How does a small protein hold on to a surface where acidic and basic side chains lie among greasy ones? Every polar group it buries must give up water and find a new partner, and every nonpolar group must fit the space available. The surface here belongs to a bacterial protein annotated as Pathogenicity locus, and the binder is a nanobody.

Target sequence: MTTESRSADRALRSLQSLPGIGPSLAADLARLGFREPEDLAGQDGLTLFRMLEAHTGLRQDPLVLDAFRCACHSASSLEHDKELIKPWVWARTRPSRMELALM

Starting nanobody: QVQLQESGGGLVQAGGSLRLSCKASGITFSKYLMTWYRQAPGKERELVALILPRGRANTVDSVKGRFTISRDNVQNTVYLEMNNLKPEDTAVYYCNANRGKDGLDYWGQGTQVTVSS

Predicted complex (target, then binder):
Amino acid sequence: MTTESRSADRALRSLQSLPGIGPSLAADLARLGFREPEDLAGQDGLTLFRMLEAHTGLRQDPLVLDAFRCACHSASSLEHDKELIKPWVWARTRPSRMELALM
Amino acid sequence: QVQLQESGGGLVQAGGSLRLSCKASGITFSKYLMTWYRQAPGKERELVALILPRGRANTVDSVKGRFTISRDNVQNTVYLEMNNLKPEDTAVYYCNANRGKDGLDYWGQGTQVTVSS
Repeated sequence: MTTESRSADRALRSLQSLPGIGPSLAADLARLGFREPEDLAGQDGLTLFRMLEAHTGLRQDPLVLDAFRCACHSASSLEHDKELIKPWVWARTRPSRMELALM
Repeated sequence: QVQLQESGGGLVQAGGSLRLSCKASGITFSKYLMTWYRQAPGKERELVALILPRGRANTVDSVKGRFTISRDNVQNTVYLEMNNLKPEDTAVYYCNANRGKDGLDYWGQGTQVTVSS
């Protein structure tokens, strides 16, 4: 059992405290180097989504963008609107693939 | 005006080392997530390393143990120290700066790294 392995396990548990972040997305974030919710504070969900696509070389499910936006909002805010901690609410303002390409 | 300028690229033999620098101006550098990407001819741009404003750093698995990212918030510069270089590391390396909320990021013009066998 390595120190790196134990650190990765703690990161997985800690990241899953964020709304929208289950085991799979926590593993993705940990691979990118995020270890705790505070690491997402002040970050942008679209930035994380694009990082994941660049890391894997694979296009990601748009639901991942919704989850990342929700998680970054939750990590950045001391006060949470009940609706904005629901990942699916973020689908309403999700940029289209065309809009993402223009950004 | 925001500017990111990469430097330190060049031609090096396999097994060699290079240190890339990216100097930033026109931003509050210490608040930015800084990232290195690379793009080989005919391939999509890929993530190499990142360093958070808080200083937490990570490199992707393919370069882990060989590349190290660091930042100097006094000199407004992010570095990529590349050791044990391999021909597959040949690419244009780009610096990126991002600070949340509006989705805007800034890109450098890139610096060429060529690793010969």

Residues are numbered sequentially along each chain, not by an antibody scheme, and all substitutions are in the nanobody. Every structure here is modeled and every verdict on binding is a prediction, with nothing measured. Each round is compared with the template, the best design so far.

Round 1. What does L50W+N98S+D102L do? In CDR2, L50 rests against target M51. In CDR3, N98 hydrogen-bonds to target T47, and D102 has no lasting contact.

Prediction: Binding is much stronger, and this becomes the template. W50 spreads across target L32, M51 and H55 and hydrogen-bonds to the L32 backbone. S98 keeps the bond to target T47, while L102 settles against target L46, R69, P95 and M103. More buried nonpolar surface is a likely reason, though this round cannot divide the credit.

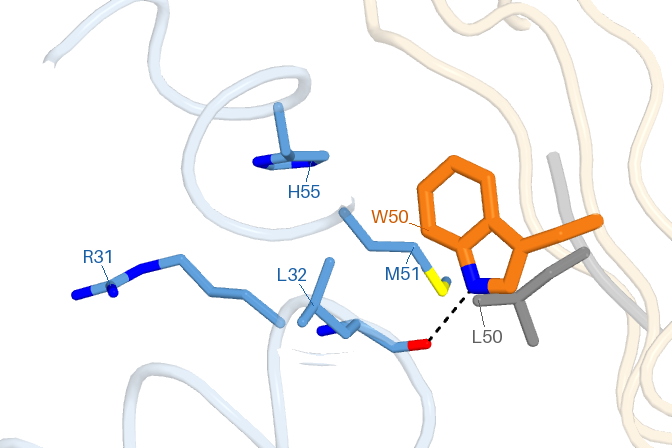
L50W beside target R31, L32, M51 and H55, with the old side chain gray, the new one orange and target residues blue. Only one of the repeated predictions is pictured each time, with dashes for its possible hydrogen bonds; only those that persist from model to model count as bonds in the text.

Round 2. CDR3 residue R99 only grazes target G42. How does R99S fare?

Prediction: The substitution is computed to be unfavorable. Serine grazes the same glycine, and L102 loses contact with target P95. Arginine may help shape the loop, but its own contacts do not explain the result.

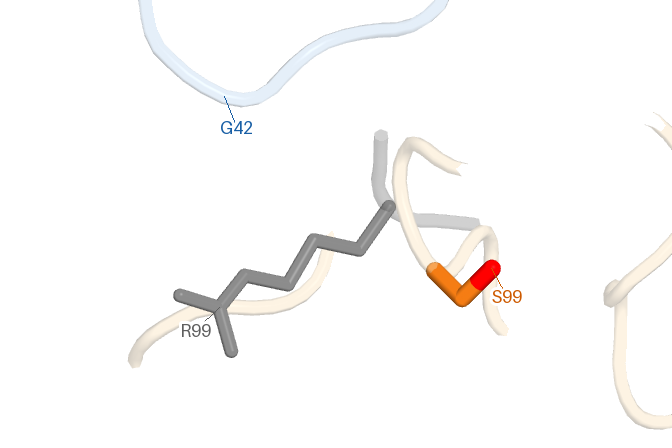
R99S near target G42.

Round 3. W50 lies on target L32, M51 and H55 and bonds to the L32 backbone. What happens with W50D?

Prediction: It is expected to be severely damaging, and the model finds no reliable way to place the nanobody. Aspartate probably covers too little of this largely nonpolar patch, and its charge would be costly to bury.

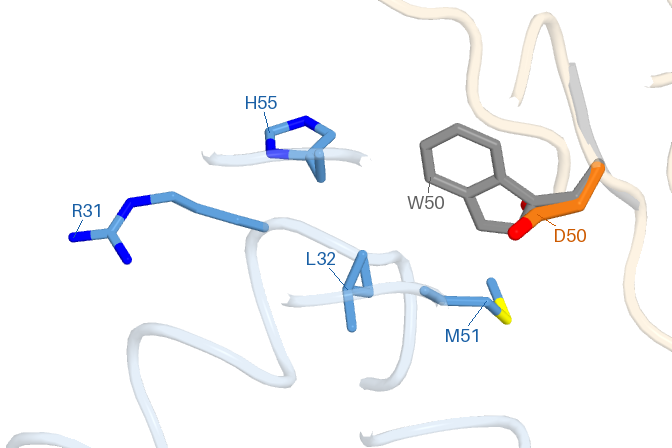
W50D, laid onto the template's pose, with target R31, L32, M51 and H55.

Round 4. In CDR2, R54 forms salt bridges with target E36 and D39. What follows from R54Y?

Prediction: Binding is weaker. Tyrosine makes no persistent contact, which suggests that a neutral ring cannot replace a positive charge facing two carboxylates.

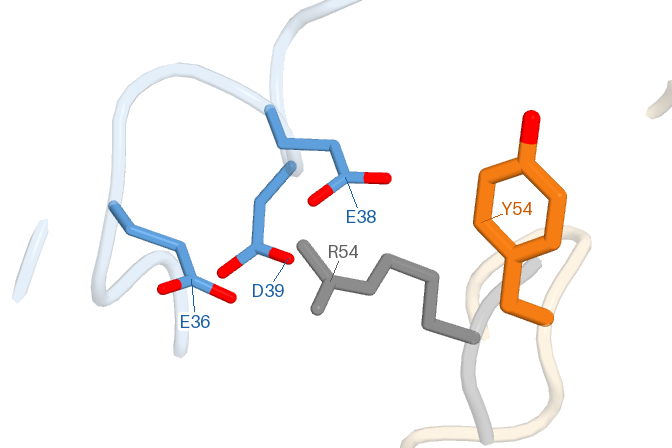
R54Y with target E36, E38 and D39.

Round 5. L33 in CDR1 touches target M51, L52 in CDR2 meets target F34 and D39, and L102 lies against target L46, R69, P95 and M103. What about L33F+L52I+L102N?

Prediction: The set is computed to be highly unfavorable. F33 reaches target F34, Q43, L48 and M51, and I52 trades target D39 for G33. N102 merely brushes target M103, and several backbone hydrogen bonds disappear. The lost packing at 102 may outweigh the added contacts, but no substitution is isolated.

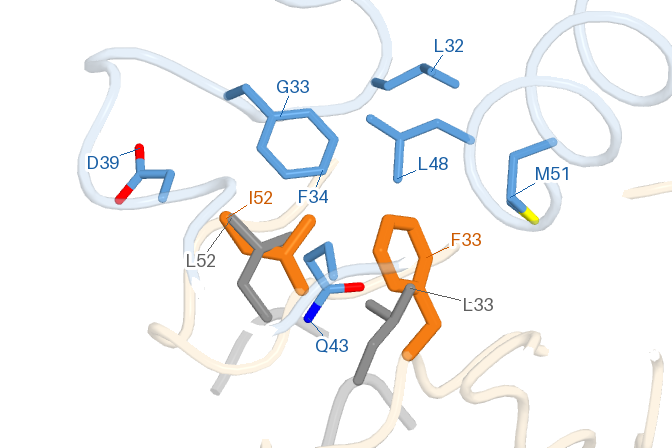
L33F and L52I among target L32, G33, F34, D39, Q43, L48 and M51.

Round 6. P53 in CDR2 makes only glancing contact with target Q43. How does P53T compare?

Prediction: It is advantageous in the model, and T53 joins the template. The contacts are unchanged and offer no explanation. Removing the proline ring may let the loop settle more comfortably.

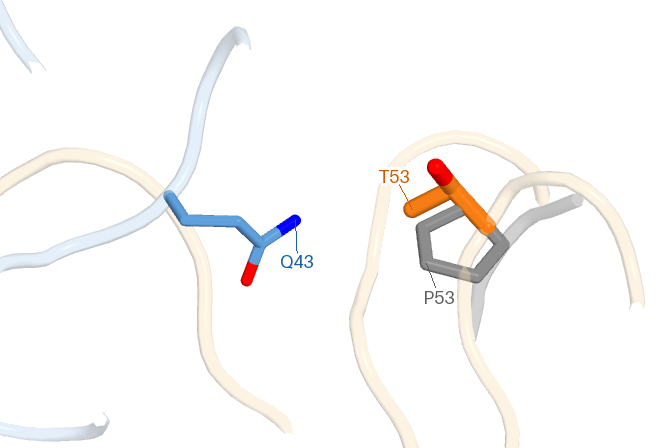
P53T near target Q43.

Round 7. G100 in CDR3 forms a backbone-to-backbone hydrogen bond with target G42. What does G100T bring?

Prediction: Binding is weaker, even though the bond survives and threonine adds packing against target G42 and Q43. Glycine may allow a backbone shape that is awkward for residues with side chains.

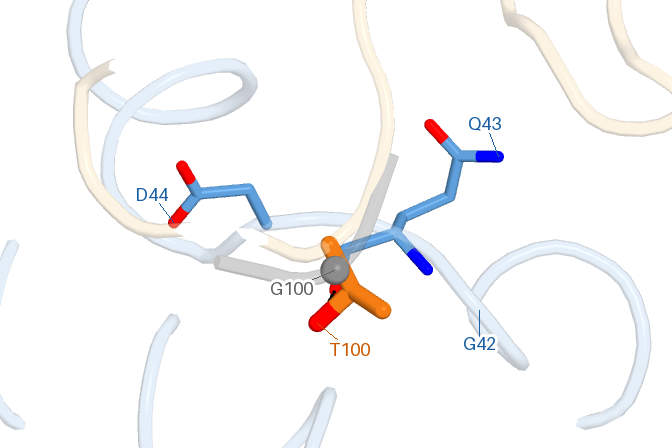
G100T with target G42, Q43 and D44.

Round 8. W50 covers target L32, M51 and H55, K101 in CDR3 skims target D44, and L102 occupies its patch around target L46. What is the effect of W50L+K101R+L102R?

Prediction: The combination is expected to be very damaging. L50 retains only target M51, and both arginines just skim target D44. Two nonpolar contact areas shrink together, so either could be responsible.

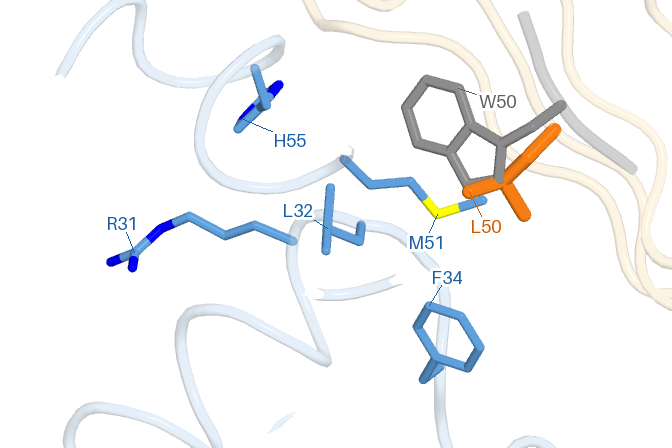
W50L with target R31, L32, F34, M51 and H55.

Round 9. What does W50L do alone, given that W50 touches three target residues and bonds to the target L32 backbone?

Prediction: Binding is much weaker. Leucine again reaches only target M51, and R56 loses its bond to the target G33 backbone, although it gains a salt bridge to target E36. Being hydrophobic is apparently not enough here: tryptophan offers both a broad face and an NH donor.

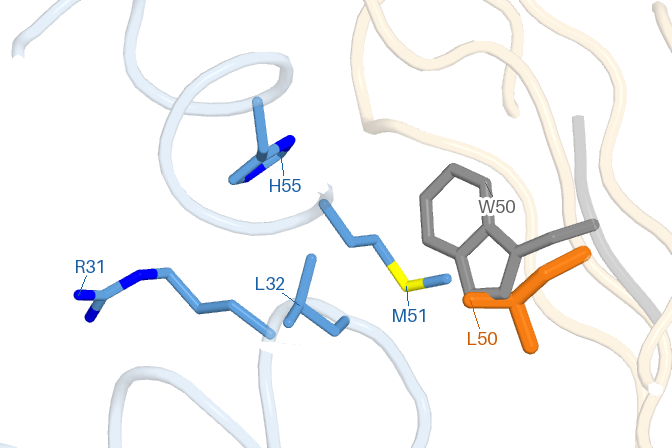
W50L with target R31, L32, M51 and H55.

Round 10. K31 in CDR1 has no regular partner, R54 pairs with target E36 and D39, and G100 bonds to target G42. Where does K31Q+R54G+G100R lead?

Prediction: The set is computed to be unfavorable. Neither Q31 nor G54 engages the target. R100 keeps the backbone bond, packs along target G42, Q43, H73 and S76, and hydrogen-bonds to H73, while G103 loses its bond to target D44. The new contacts seemingly fail to repay the lost salt bridges and loop flexibility.

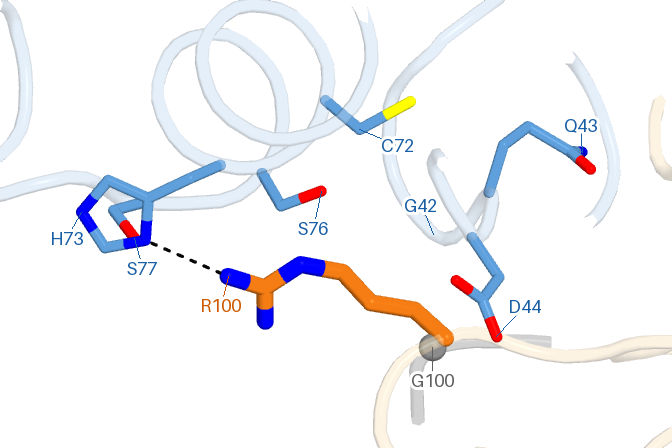
G100R with target G42, Q43, D44, C72, H73, S76 and S77.

Round 11. R56 in CDR2 bonds to the target G33 backbone, lies along target R35 and forms a salt bridge with target D39. R99 and K101 touch lightly near target G42 and D44. How does R56W+R99Y+K101W turn out?

Prediction: Binding is far weaker. The rings each find a surface, W56 on target R35, Y99 on target G42 and W101 on target H73, but the polar bonds of R56 are gone. That loss is a plausible cause, though the other substitutions may contribute.

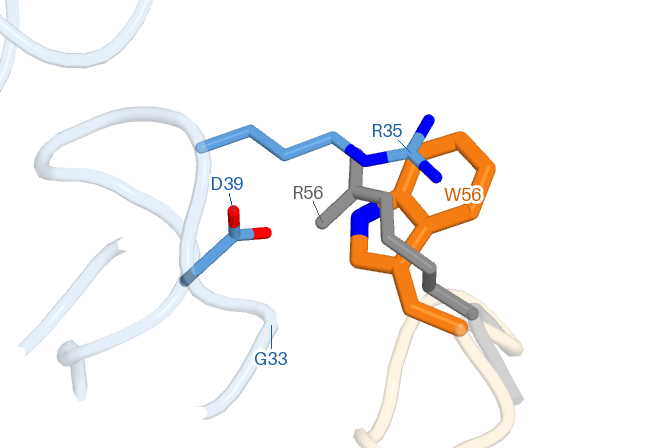
R56W with target G33, R35 and D39.

Round 12. R54 bridges to target E36 and D39 and rests on target E38. What happens with the small, polar R54T?

Prediction: It is damaging in the model. Threonine hardly reaches target D39, and R56 loses its bond to target G33. Like tyrosine and glycine, it lacks the charge that this acidic cluster seems to favor.

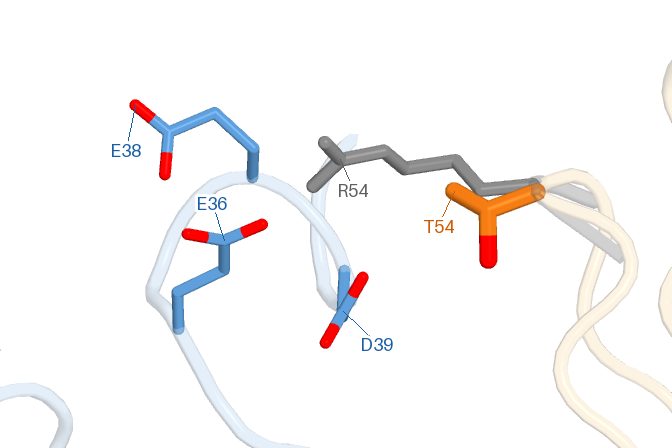
R54T with target E36, E38 and D39.

Round 13. L52 sits against target F34 and D39. What comes of L52P?

Prediction: It is computed to be strongly unfavorable, with no dependable bound arrangement. Proline removes both leucine's reach and a backbone NH, so it could disturb the packing and the shape of CDR2 at once.

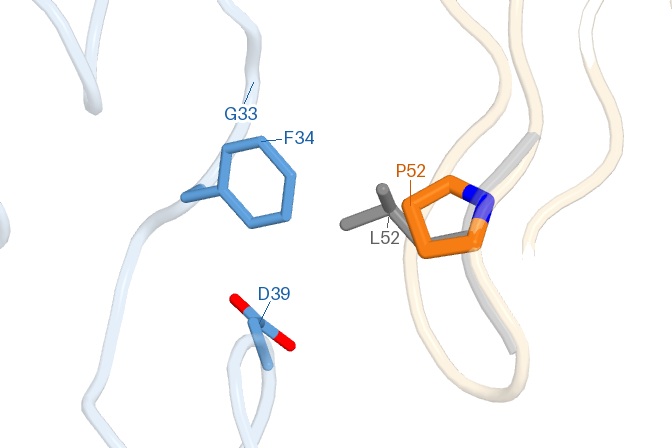
L52P, laid onto the template's pose, with target G33, F34 and D39.

Round 14. K101 has only a faint contact with target D44. What does reversing its charge with K101D do?

Prediction: Binding is stronger, and D101 enters the template. Aspartate forms a salt bridge with target R69, which apparently outweighs sitting near the like charge of target D44. The nearest residue need not be the most useful partner.

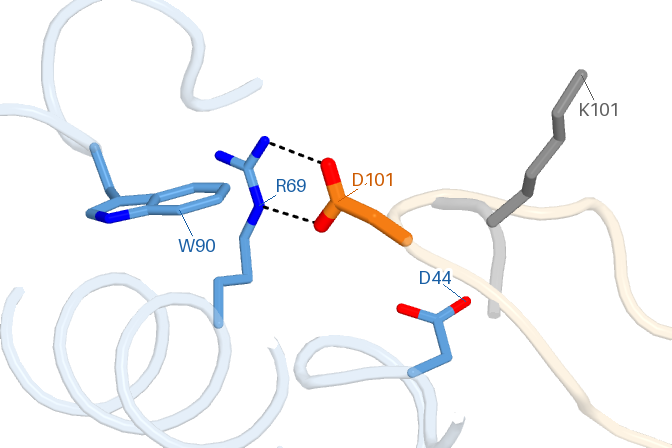
K101D with target D44, R69 and W90.

Round 15. W50 now packs against target L32 and M51, D101 pairs with target R69, and the backbone of CDR3 residue G103 bonds to target D44. What about W50L+D101K+G103N?

Prediction: The set is expected to be heavily damaging. L50 touches both residues but loses the hydrogen bond to target L32, K101 gives up the salt bridge, and N103 leans on target M103 instead of bonding to D44. The first two substitutions undo changes already favored individually, so the effect of N103 remains unknown.

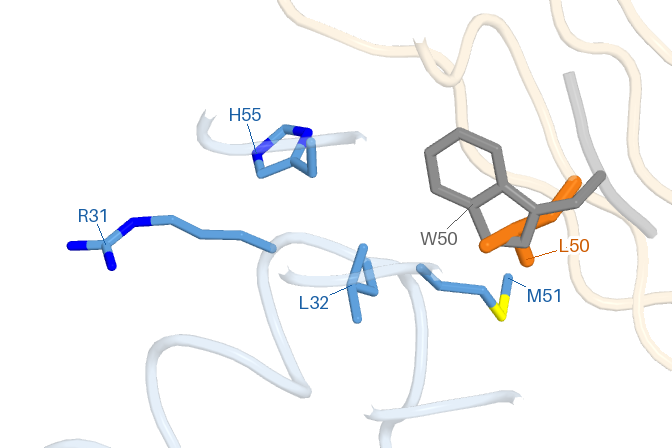
W50L with target R31, L32, M51 and H55.

Round 16. In CDR2, T53 grazes target Q43, R54 pairs with target E36 and D39, and N58 lightly touches target L32 and G33. How does T53N+R54H+N58L fare?

Prediction: Binding is weaker. N53 still grazes target Q43 and L58 packs more fully on target L32 and G33, but H54 offers only a hydrogen bond to target D39. Histidine is shorter and mostly neutral, so the result fits the earlier losses at 54 without isolating that position.

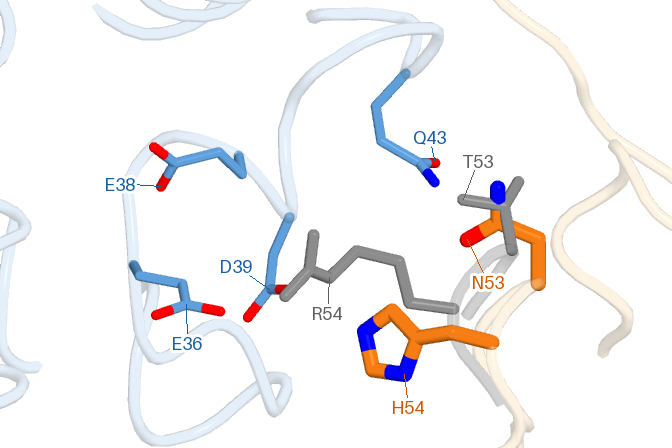
R54H and T53N with target E36, E38, D39 and Q43.

Round 17. R56 ties the target G33 backbone to target D39 while lying beside the like-charged target R35. What is the outcome of R56T?

Prediction: It is computed to be highly unfavorable. Threonine makes only passing contact with target G33, and R54 loses some packing too. Arginine's hydrogen bond and salt bridge appear to be worth much more than any repulsion from target R35.

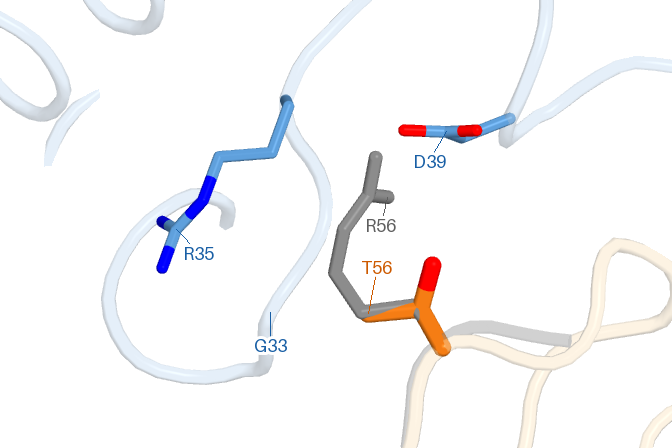
R56T with target G33, R35 and D39.

Round 18. T53 skims target Q43, D101 pairs with target R69, and D105 in CDR3 hydrogen-bonds to target T47, with both aspartates near target D44. What does T53L+D101N+D105W do?

Prediction: Binding is much weaker. L53 packs against target G42 and Q43, and W105 against target T47 and R50, but the salt bridge at 101 and the hydrogen bonds from 103 and 105 vanish. Added bulk probably cannot replace these polar links, though the blame cannot be divided.

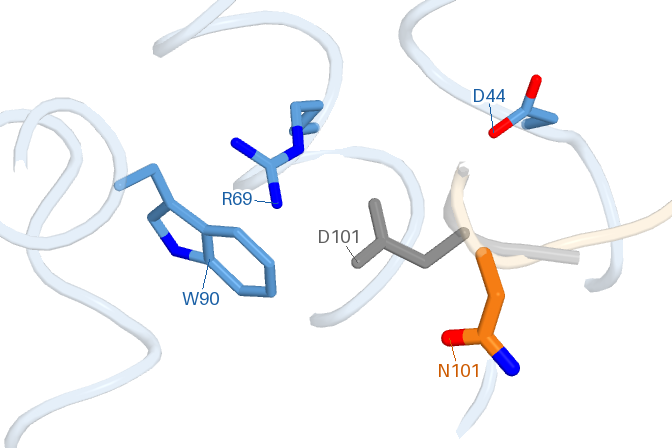
D101N with target D44, R69 and W90.

The best design is the template from round 14, carrying L50W+P53T+N98S+K101D+D102L. Its predicted binding is much stronger than that of the starting nanobody, and its interface is modeled with confidence.

Final nanobody: QVQLQESGGGLVQAGGSLRLSCKASGITFSKYLMTWYRQAPGKERELVAWILTRGRANTVDSVKGRFTISRDNVQNTVYLEMNNLKPEDTAVYYCNASRGDLGLDYWGQGTQVTVSS

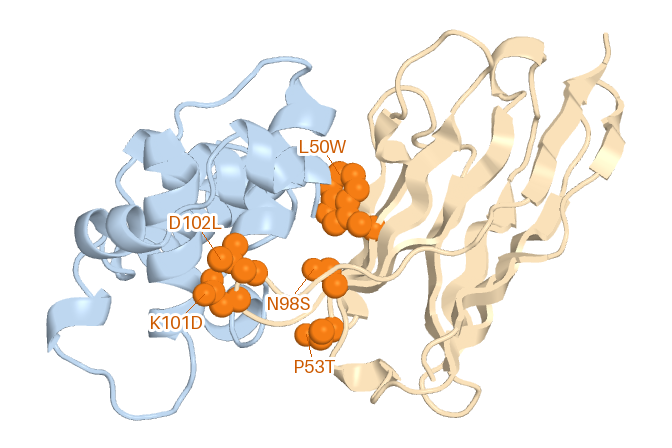
The final complex, with the target pale blue, the nanobody pale orange and side chains that differ from the start as orange spheres.

So what does this target want? In CDR2, the predictions favor tryptophan at 50, covering target L32 and M51 and bonding to the backbone there, and leucine at 52 against target F34. They favor arginines at 54 and 56 facing the acidic stretch from target E36 to D39, and threonine over proline at 53.

In CDR3, they favor keeping R99 and a glycine at 100, with aspartate at 101 to pair with target R69. Leucine at 102 on target L46, P95 and M103, the bonds from S98 and D105 to target T47, and the bond from G103 to target D44 all belong to the favored design, but none was tested alone.

The predictions argue against a smaller or charged residue at 50, proline at 52, neutral replacements for either CDR2 arginine, and bulky side chains that add contact at the expense of salt bridges and backbone hydrogen bonds.